User: What chemical problem does this site on thymidylate kinase from Helicobacter, the enzyme that phosphorylates dTMP to dTDP, pose for a small binding protein?

Advisor: Two problems at once. Part of the surface is rich in lysine and arginine and calls for acidic partners. Next to it lies a greasy patch built around a tryptophan, an isoleucine and a leucine, which calls for well-fitted nonpolar side chains. Exposed backbone also offers hydrogen bonds to whatever can reach it. The binder meets all this with its first strand, the loop after it, and its first helix.

User: Which sequences do we start from?

Advisor: These two, and every edit is made to the binder.

Target: MRYFVIEGVDTSGKSTHWNLLATRIQNARINPLSQVNTSYISPNDVIFIQEPSNLPLGKRVRDMILHENITNDDMSRFLLFLAQRAELIQYYKSLPNIVISDRSLISGIAYKGIDSIISIKQALDINLIATRNILPEKIVFLKLSYDEIIKRLKKKMELNNTAKDHIELKGAKYLYDIQLQFEQILQEISLYARSKDININILELDASYSKEILHNEIRLFFGVS

Starting binder: MEIELDNDGFDEDDEELNLELVKKIVANLKEIGEEDYDVRISFRNEFGEEVGKPIEIKIPKKK

Predicted complex (target, then binder):
Amino acid sequence: MRYFVIEGVDTSGKSTHWNLLATRIQNARINPLSQVNTSYISPNDVIFIQEPSNLPLGKRVRDMILHENITNDDMSRFLLFLAQRAELIQYYKSLPNIVISDRSLISGIAYKGIDSIISIKQALDINLIATRNILPEKIVFLKLSYDEIIKRLKKKMELNNTAKDHIELKGAKYLYDIQLQFEQILQEISLYARSKDININILELDASYSKEILHNEIRLFFGVS
Amino acid sequence: MEIELDNDGFDEDDEELNLELVKKIVANLKEIGEEDYDVRISFRNEFGEEVGKPIEIKIPKKK
């Protein structure tokens, strides 16, 4: 697998850019299901996946965390996301295809909520065990200024008719702090890659640019047409 | 089968993009064509809330 990922905090536009690539690339294969089998995937297809996955475990993990709020324990939540990632990576690892993911281990570590329990390096080490040493080859990191996060949260709440002004500002600080975690995780991944003589390419983009500018930069960086 | 997709929800054009994505998924499944598919596609924002109504599509087996 040629494993590429699009990452960023909520509101950064990662799912939008994943969708733009998936719809505009002619040989795009949106393969959310293992049961459809891979015999219909040609080597030249670009495969589009997401986390939590649409594999059976990934669907259950999404339901347990997002809808059922089944646990208040941050370590348990981190491990649940890791379990579905392990299955997802194992499923695609043997394909020769480019695989483009919306979210990855980087989101899993950034949102872990267990900084007082384990370090970023320890979280990376656990992830490497679970994925059998598979890391993204190319990483797009969509960044926002603090002010732009505030603007996007306000706009989104107005469009969804759910204005919560003081919660918006607290949410913006939370997302900005998560973005700082993304930067530290990318540094840790870069240190690991260098120590193992592994090529991992990172493209940081200002997510305040237009969708078309960003789309073209991502398309060129991934080498997809 | 059930397919859940993420929607960032920061742009009013997202509805058109979501429809194009659904068309792509349907085209992928039609190309396989080995069985009848009863597909439910839904979109969720970053708060875990469902965006719009789920789309239900029946895709008949290829002859």
């Amino acid at each position: 697998m040629r494993y590429f990922v699009i990452e960023g905090v909520d509101t950064s536009g990662k799912s939008t850019h994943w969708n733009l690539l998936a719809t505009r690339i002619q040989n795009a294969r949106i393969n959310p299901l293992s049961q459809v089998n891979t015999s219909y995937i040609s080597p030249n297809d670009v495969i589009f996946i997401q986390e939590p996955s649409n594999l059976p475990l990934g669907k259950r993990v999404r339901d347990m965390i997002l809808h059922e709020n089944i646990t208040n324990d941050d370590m348990s939540r981190f491990l649940l996301f890791l379990a579905q990632r392990a299955e997802l990576i194992q499923y695609y690892k043997s394909l020769p295809n480019i695989v483009i993911s919306d979210r990855s281990l980087i989101s899993g570590i950034a949102y872990k909520g267990i900084d007082s329990i384990i370090s970023i390096k320890q979280a990376l080490d656990i992830n490497l065990i679970a994925t059998r040493n598979i890391l993204p080859e190319k990483i797009v990191f969509l960044k926002l200024s603090y002010d732009e996060i505030i603007k996007r949260l306000k706009k989104k709440m107005e469009l969804n008719n759910t204005a919560k002004d003081h919660i918006e500002l607290k949410g913006a600080k939370y997302l900005y702090d998560i973005q700082l975690q993304f930067e530290q995780i990318l540094q840790e991944i870069s240190l690991y890659a260098r120590s193992k003589d592994i090529n991992i390419n990172i493209l940081e983009l200002d997510a305040s640019y237009s969708k078309e500018i960003l789309h073209n930069e991502i398309r060129l960086f991934f080498g997809v047409s | 089968m059930e397919i859940e997709l993420d929607n960032d929800g920061f742009d009013e054009d997202d509805e058109e993009l979501n429809l194009e994505l659904v068309k792509k998924i349907v085209a992928n499944l039609k190309e396989i064509g080995e069985e009848d598919y009863d597909v439910r596609i839904s979109f969720r924002n970053e708060f875990g809330e469902e965006v719009g109504k789920p789309i239900e599509i029946k895709i008949p087996k290829k002859k």

The structures and the effects of the edits alike were worked out by computer, by scoring the modelled interface; no experiment stands behind them.

User: Round 1 takes the starting design as the incumbent. Sort N28E/R44K into one of three bins: stronger binder, weaker binder, or no change.

Advisor: No change, by prediction, so the incumbent stays. Asn28 is on the first helix, where its side chain hydrogen-bonds to the backbone of target Ala28 and Ile30. Glu28 keeps the Ile30 bond and adds one to target Tyr40. Arg44, on the second strand, hydrogen-bonds to target His67, while Lys44 hardly reaches it. The likely reading is that gains and losses roughly cancel.

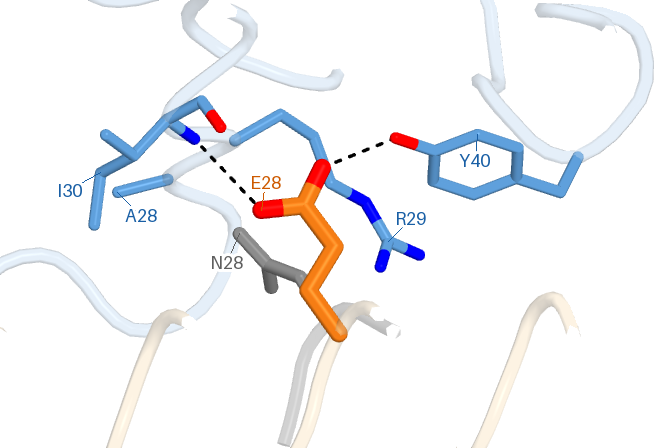
N28E: old side chain in gray, new one in orange, and target residues Ala28, Arg29, Ile30 and Tyr40 in blue. Each close-up shows one of several predicted models, with close polar atoms joined by dashes; only those that persist from model to model count as bonds in the text.

User: In round 2, does the I3V variant bind the target less or more avidly than the incumbent?

Advisor: Equally avidly, as far as the model can tell, and the incumbent stays. Ile3 is on the first strand, with only a slight contact to target Asn54. Val3 is similar, grazing Asn54 and Gln35. Trimming a nonpolar side chain probably matters little where it has so little to press against. The modelled Asp8 also loses its salt bridge with target Lys14, which makes the even result harder to explain fully.

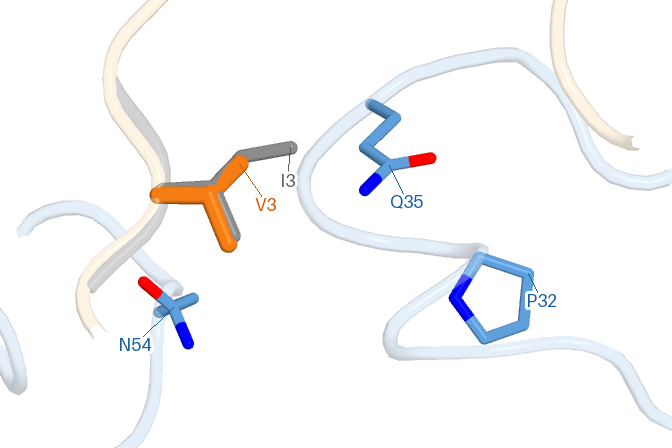
I3V, with target residues Pro32, Gln35 and Asn54.

User: Round 3: if I introduce L17V/I25R, does binding go down?

Advisor: Yes, it is predicted to drop a long way, and the incumbent stays. Both residues are on the first helix. Leu17 lies against target Thr16, Asn19 and Leu20, and Ile25 against target Ile30. The variant's placement is too uncertain to read any new contacts. Arg25 would put a charge where a nonpolar side chain meets Ile30, a plausible source of trouble, but Val17 came with it and the blame can't be divided.

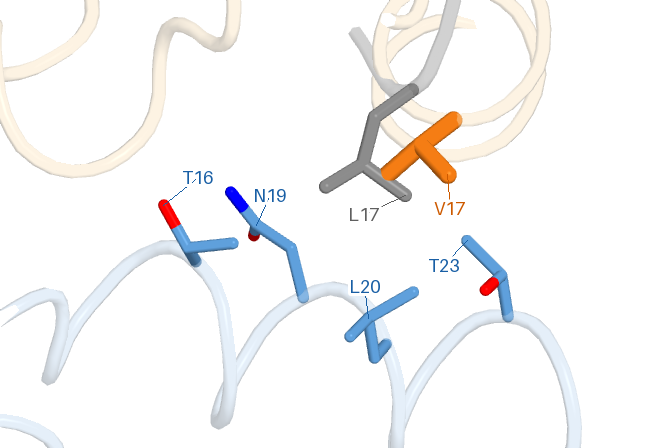
L17V, with target residues Thr16, Asn19, Leu20 and Thr23.

User: Round 4: sort I3K/L17V into stronger binder, weaker binder, or no change.

Advisor: Weaker binder, with a large predicted loss; the incumbent stays. Ile3 has only its faint touch on target Asn54, while Leu17 has its nonpolar contacts beside target Leu20. Again the model gives no reliable placement, so the new contacts are unknown. Val17 is smaller than Leu and may fill that spot less well. It has now appeared in two poor pairs, which raises suspicion without proving anything, since Lys3 could also be at fault.

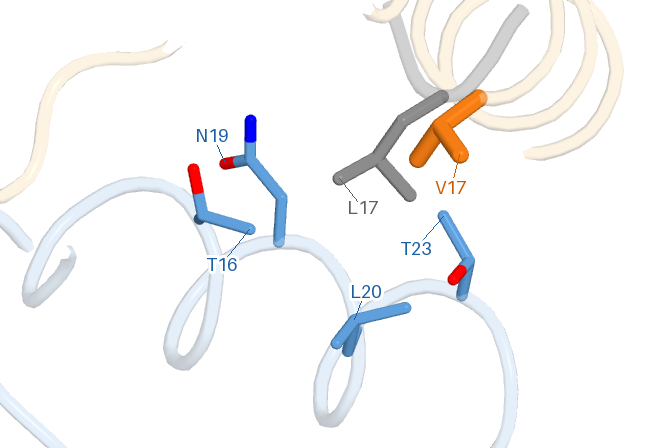
L17V laid onto the earlier design's pose, with target residues Thr16, Asn19, Leu20 and Thr23.

User: May I ask whether the round 5 variant, E2Q/E34S, binds less or more avidly than the incumbent?

Advisor: Equally avidly, by prediction, so the incumbent stays. Glu2, on the first strand, hydrogen-bonds through its backbone to target Lys59. Glu34, in the loop after the first helix, hydrogen-bonds to target Tyr40. Neither Gln2 nor Ser34 holds a lasting contact, and the whole binder shifts: Glu4 gives up its salt bridge with target Arg62, and Leu5 leaves target Trp18 for Asn54. The contacts don't explain why so much rearrangement costs nothing overall.

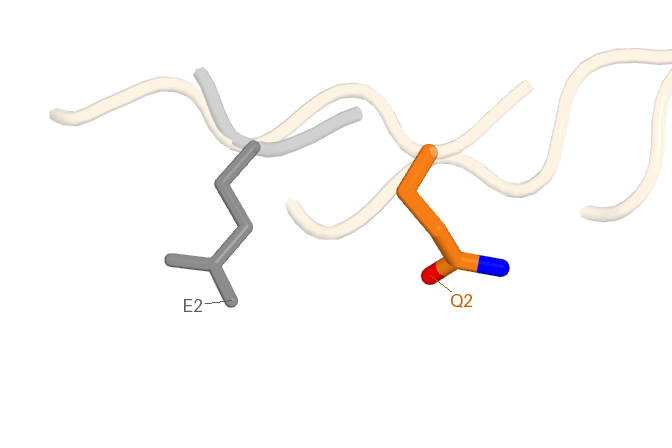
E2Q, with the old binder laid onto the new pose and no target residue close enough to draw.

User: Round 6: if F10Y/D14E goes in, does binding go down?

Advisor: No, it is predicted to go up, and this pair becomes the incumbent. Phe10, in the loop before the first helix, rests against target Gly13 and Arg152; Tyr10 keeps only the Arg152 contact. Asp14, near the start of the helix, just grazes target Thr16, whereas Glu14 hydrogen-bonds to it. The longer acid probably reaches better. Still, the edits arrived together, so neither can claim the gain.

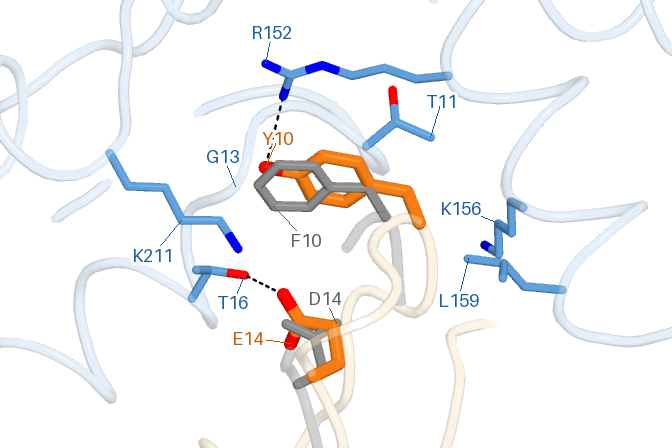
F10Y and D14E, with target residues including Gly13, Thr16, Arg152 and Lys211.

User: Round 7 builds on that pair. Which bin does L5F belong in: stronger binder, weaker binder, or no change?

Advisor: Stronger binder, by prediction, and L5F joins the incumbent. Leu5 is on the first strand, against target Trp18. Phe5 keeps that contact and spreads onto target Ile30 and Gln50. A larger, aromatic side chain likely covers more of the greasy patch. Arg44 loses its hydrogen bond to target His67, yet the prediction still improves. This edit came alone, so the gain belongs to it.

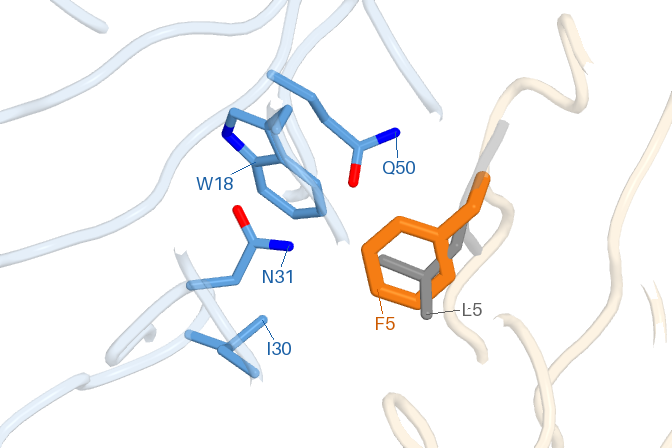
L5F, with target residues Trp18, Ile30, Asn31 and Gln50.

User: In round 8, is L17F predicted to bind less or more avidly than the incumbent?

Advisor: Equally avidly, so the incumbent is unchanged. In the current model, Leu17 touches target Leu20, and its backbone hydrogen-bonds to target Asn19. Phe17 keeps both and adds contacts with target Thr16 and Lys211. Elsewhere, Asp8 loses its salt bridge with target Lys14, and Glu14 its hydrogen bond to target Thr16. The extra bulk seems to be welcome locally but paid for by neighbors.

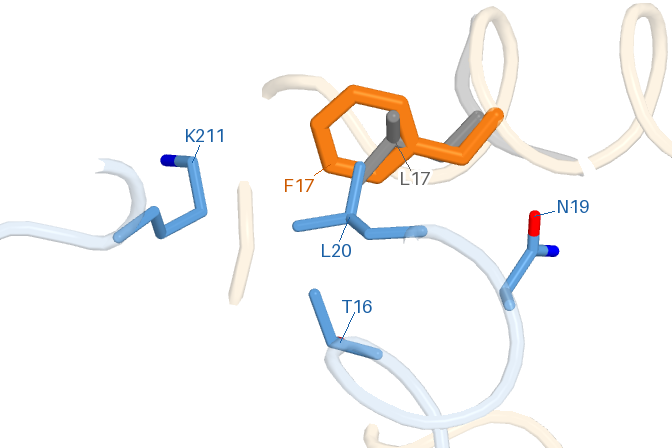
L17F, with target residues Thr16, Asn19, Leu20 and Lys211.

User: Round 9: if I introduce F5M, does binding go down?

Advisor: Yes, it drops plainly in the prediction, and Phe5 stays. Phe5 covers target Trp18, Ile30 and Gln50. Met5 holds on to Trp18 and Gln50 but loses Ile30. Met is nonpolar too, but it lacks the aromatic ring, and that probably leaves the patch less well covered. Salt bridges from Asp8 to target Lys14 and from Glu14 to target Lys211 also disappear from the model.

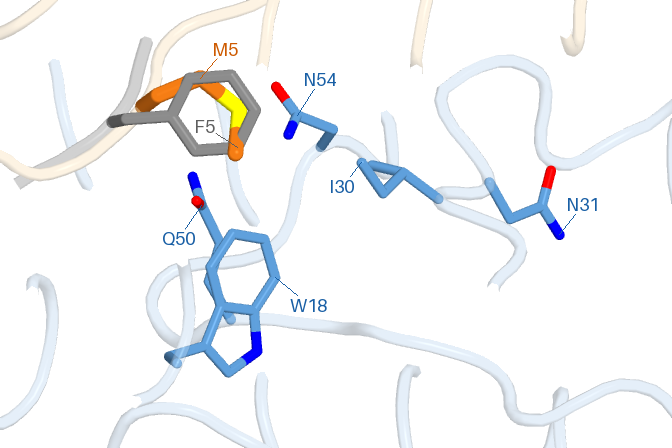
F5M, with target residues including Trp18, Ile30 and Gln50.

User: Round 10: sort D13N/E20D into stronger binder, weaker binder, or no change.

Advisor: No change, by prediction, and the incumbent stays. Asp13, at the start of the first helix, forms a salt bridge with target Lys211. Asn13 has no charge and hardly meets that lysine. Glu20, further along the helix, leans on target Thr23, and the shorter Asp20 still does. Glu14 also loses its links to Thr16 and Lys211. Perhaps the loss is bearable because the acidic Asp11 remains beside Lys211.

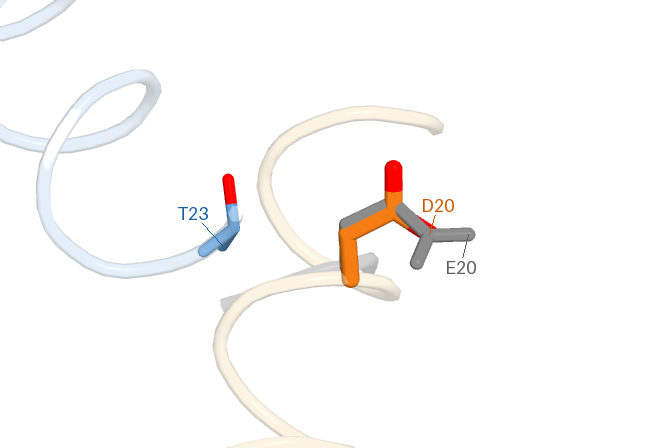
E20D, with target residue Thr23.

User: Does the round 11 variant, L21I/E46K, bind less or more avidly than the incumbent?

Advisor: Less avidly, by a plain margin in the prediction; the incumbent stays. Leu21, on the first helix, nestles among target Trp18, Asn19, Thr23 and Ile30. Ile21 loses the Trp18 contact. Glu46, in a loop after the second strand, forms a salt bridge with target Lys156; Lys46 pairs with target Asp10 instead. That places a positive charge in a neighborhood holding Lys156, which may not help. The two edits can't be separated.

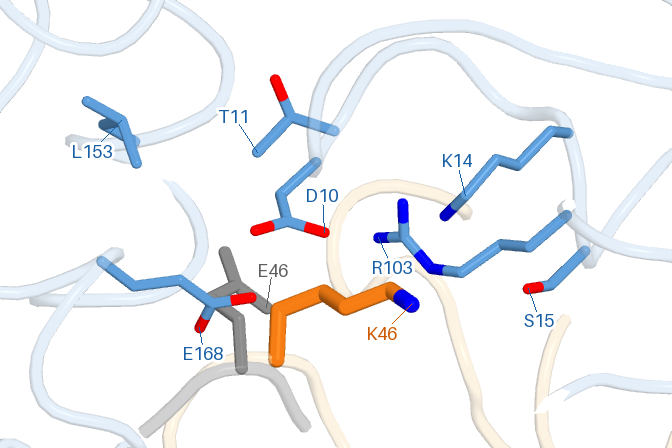
E46K, with target residues including Asp10, Lys14, Arg103 and Leu153.

User: Round 12: if N7E/L21T is made, does binding go down?

Advisor: Yes, the predicted drop is large, and the incumbent stays. Asn7, in the loop after the first strand, hydrogen-bonds through its backbone to target Lys156. Leu21 has its cluster of contacts around target Trp18 and Ile30. The variant has no dependable modelled placement, so what replaces them is unknown. Thr21 is smaller and more polar than Leu, a likely poor match for a greasy patch. What Glu7 does by itself can't be told.

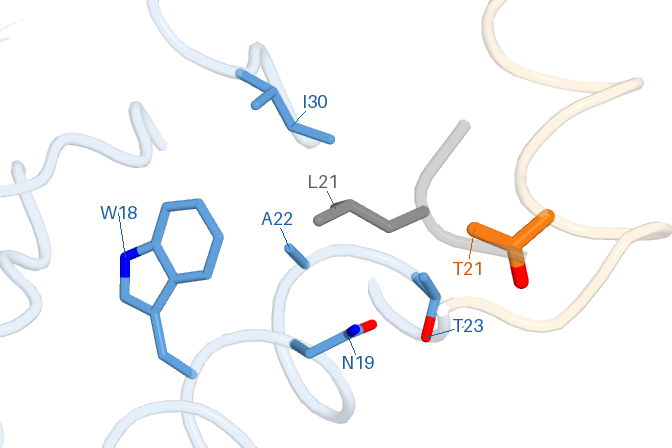
L21T laid onto the earlier design's pose, with target residues including Trp18, Asn19, Thr23 and Ile30.

User: Which bin does round 13's L21A/K24M fall into: stronger binder, weaker binder, or no change?

Advisor: Weaker binder, by a large predicted margin; the incumbent stays. Ala21 loses target Trp18 and only skims Asn19, Thr23 and Ile30. Lys24, one turn further along the helix, hydrogen-bonds through its side chain to the backbone of target Ile25 and Gln26. Met24 touches target Ala22, Ala28 and Ile30 but can't make those bonds. Lost bulk and lost polarity are both plausible causes, and the pair doesn't say which dominates.

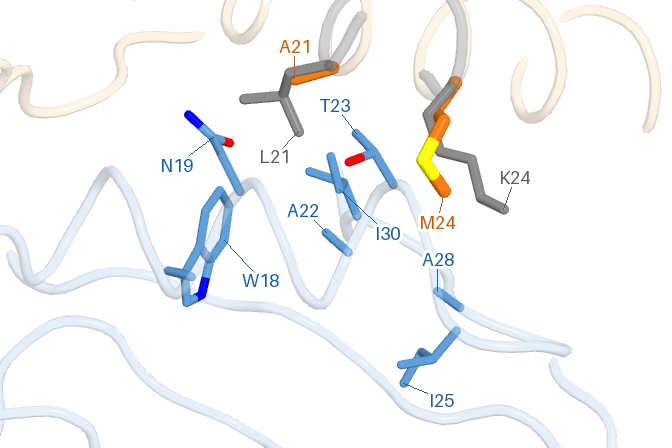
L21A and K24M, with target residues including Trp18, Thr23, Ile25 and Ile30.

User: Round 14 is E12R/N28H. Less or more avid than the incumbent?

Advisor: Less avid, and by a lot, according to the prediction; the incumbent stays. Glu12, in the loop before the first helix, forms a salt bridge with target Lys155 and touches target Leu159. Arg12 keeps only Leu159, and its positive charge is an unlikely partner for a lysine. His28 still lies against target Arg29 but loses Asn28's hydrogen bonds to the backbone of Ala28 and Ile30. Each change removes something, and their shares are unknown.

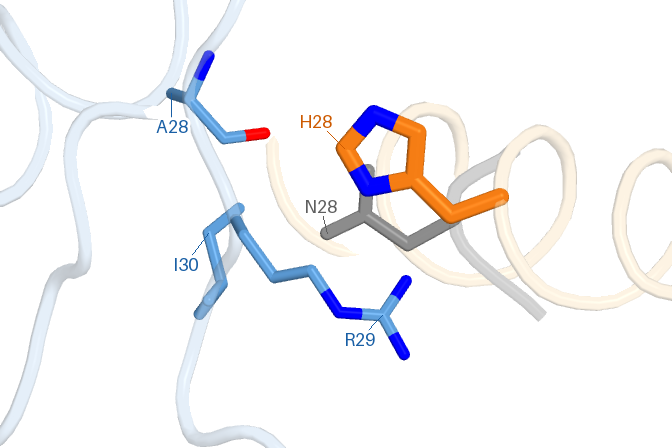
N28H, with target residues Ala28, Arg29 and Ile30.

User: Round 15: if I introduce L21Y/F47Y, does binding go down?

Advisor: Yes, it is predicted to fall sharply, and the incumbent stays. Tyr21 still meets target Trp18, Asn19 and Ile30 but not Thr23. Phe47, in a loop after the second strand, touches target Met157, and Tyr47 holds nothing lasting. Phe5 is also displaced from Ile30. Tyr21 is bulkier than Leu and carries a hydroxyl, so it may crowd this spot, though the F47Y edit clouds the verdict.

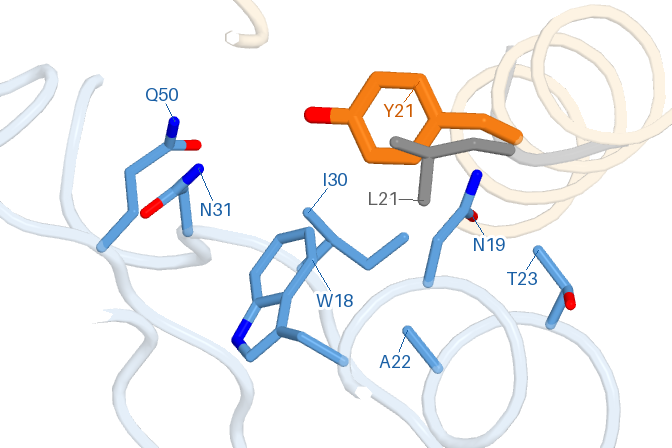
L21Y, with target residues including Trp18, Asn19, Thr23 and Ile30.

User: Round 16: sort E2R/L21E into stronger binder, weaker binder, or no change.

Advisor: Weaker binder, with a large predicted loss; the incumbent stays. Glu2 offers target Lys59 a hydrogen bond from its backbone, and Leu21 sits in the Trp18 and Ile30 patch. No trustworthy placement emerges for the variant, so its contacts can't be described. A charged Glu21 is probably a poor companion for nonpolar neighbors. Arg2 may contribute as well, and this round doesn't isolate it.

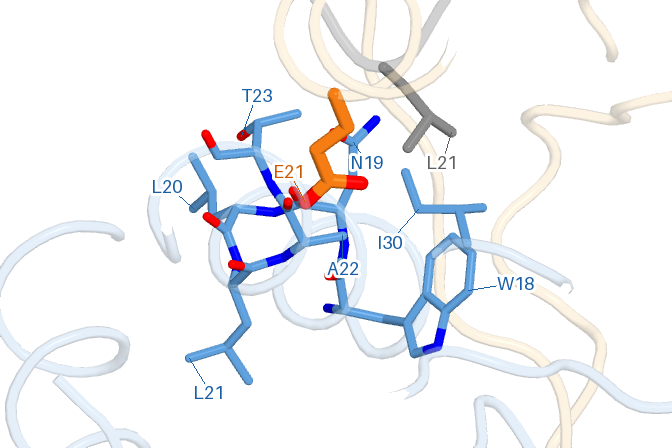
L21E laid onto the earlier design's pose, with target residues including Trp18, Asn19, Thr23 and Ile30.

User: Would the round 17 variant, E2R/E31A, bind less or more avidly than the incumbent?

Advisor: Less avidly, by a plain predicted margin, so the incumbent stays. Glu31, late on the first helix, forms a salt bridge with target Arg29. Ala31 has no charge to offer and scarcely meets it. Arg2 finds no lasting contact where Glu2's backbone had bonded to target Lys59. The binder also shifts, costing Glu4 its salt bridge with target Arg62. Losing acidic partners for arginines likely hurts, but the two edits remain entangled.

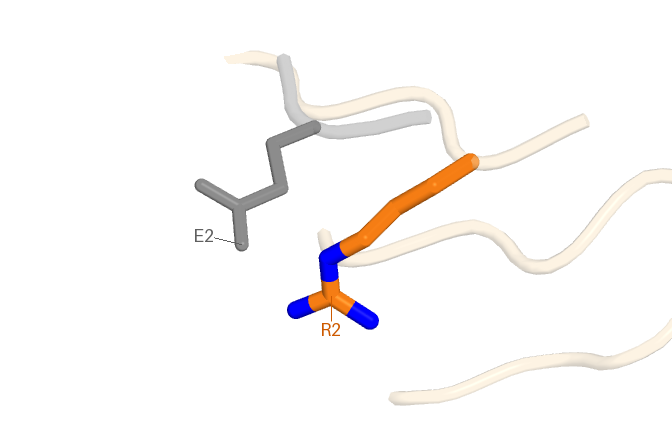
E2R, with the old binder laid onto the new pose and no target residue close enough to draw.

User: Round 18: if N7D/N28Q goes in, does binding go down?

Advisor: No, it goes up in the prediction, and the pair is carried forward as the new incumbent. Asp7 keeps the backbone hydrogen bond to target Lys156 and adds a salt bridge, as an acid beside a lysine plausibly would. Gln28 stays against target Arg29 and keeps a side-chain hydrogen bond to the Ile30 backbone, though not the one to Ala28. Glu14 loses its salt bridge with target Lys211. The gain belongs to the pair, not to either edit.

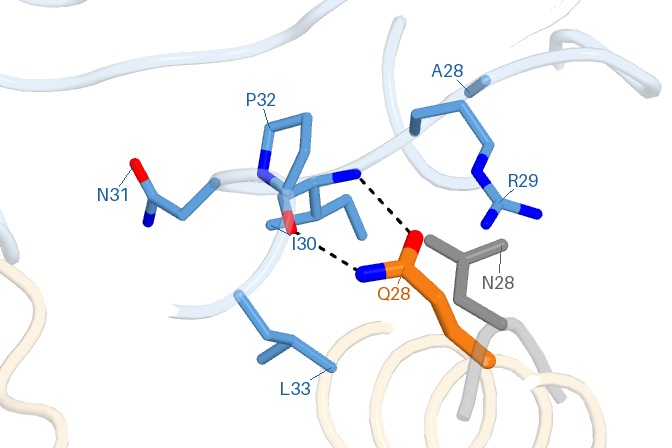
N28Q, with target residues including Ala28, Arg29, Ile30 and Leu33.

User: Where does that leave the best design?

Advisor: The incumbent after round 18 is the best overall, with a predicted improvement over the start that is large. It carries L5F, N7D, F10Y, D14E and N28Q.

Final binder: MEIEFDDDGYDEDEEELNLELVKKIVAQLKEIGEEDYDVRISFRNEFGEEVGKPIEIKIPKKK

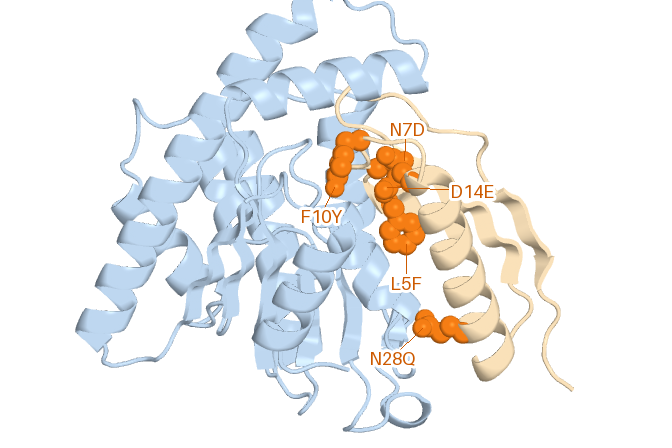
The whole final complex, target in pale blue and binder in pale orange, with side chains that differ from the start shown as orange spheres.

User: So what does this target want from a binder?

Advisor: The predictions favor nonpolar side chains of the right shape on the greasy patch. Position 5 wants an aromatic: Phe beats both Leu and Met in single-edit comparisons. Position 21 wants Leu. Ile, Thr, Ala, Tyr and Glu all accompany predicted losses there, though always with a second edit. Position 17 accepts Leu or Phe, while Val appears only in failing pairs.

Around the lysines and arginines, the predictions favor acids. Asp8 faces target Lys14, Glu12 faces Lys155, Glu31 faces Arg29, and Glu4 and Asp6 face Arg62. Asp7 and Glu46 both pair with Lys156. Asp7 arrived in a winning pair, but Glu7 in a losing one, so length may matter there. Position 13 is more forgiving, since Asn13 came at no predicted cost alongside E20D.

Position 28 suits a polar side chain that can hydrogen-bond to the backbone of target Ile30: Asn, Gln and Glu all do so in the models, and His doesn't. Lys24 also reaches target backbone, and Met can't replace that. Tyr10 and Glu14 look useful together, with their separate worth unknown.

What to avoid, then, is a small, polar or charged residue at 21, and a positive charge at 12 or 46, with the caution that these warnings come from paired edits. Position 3 has little contact and tolerates Val, so it probably offers less to gain.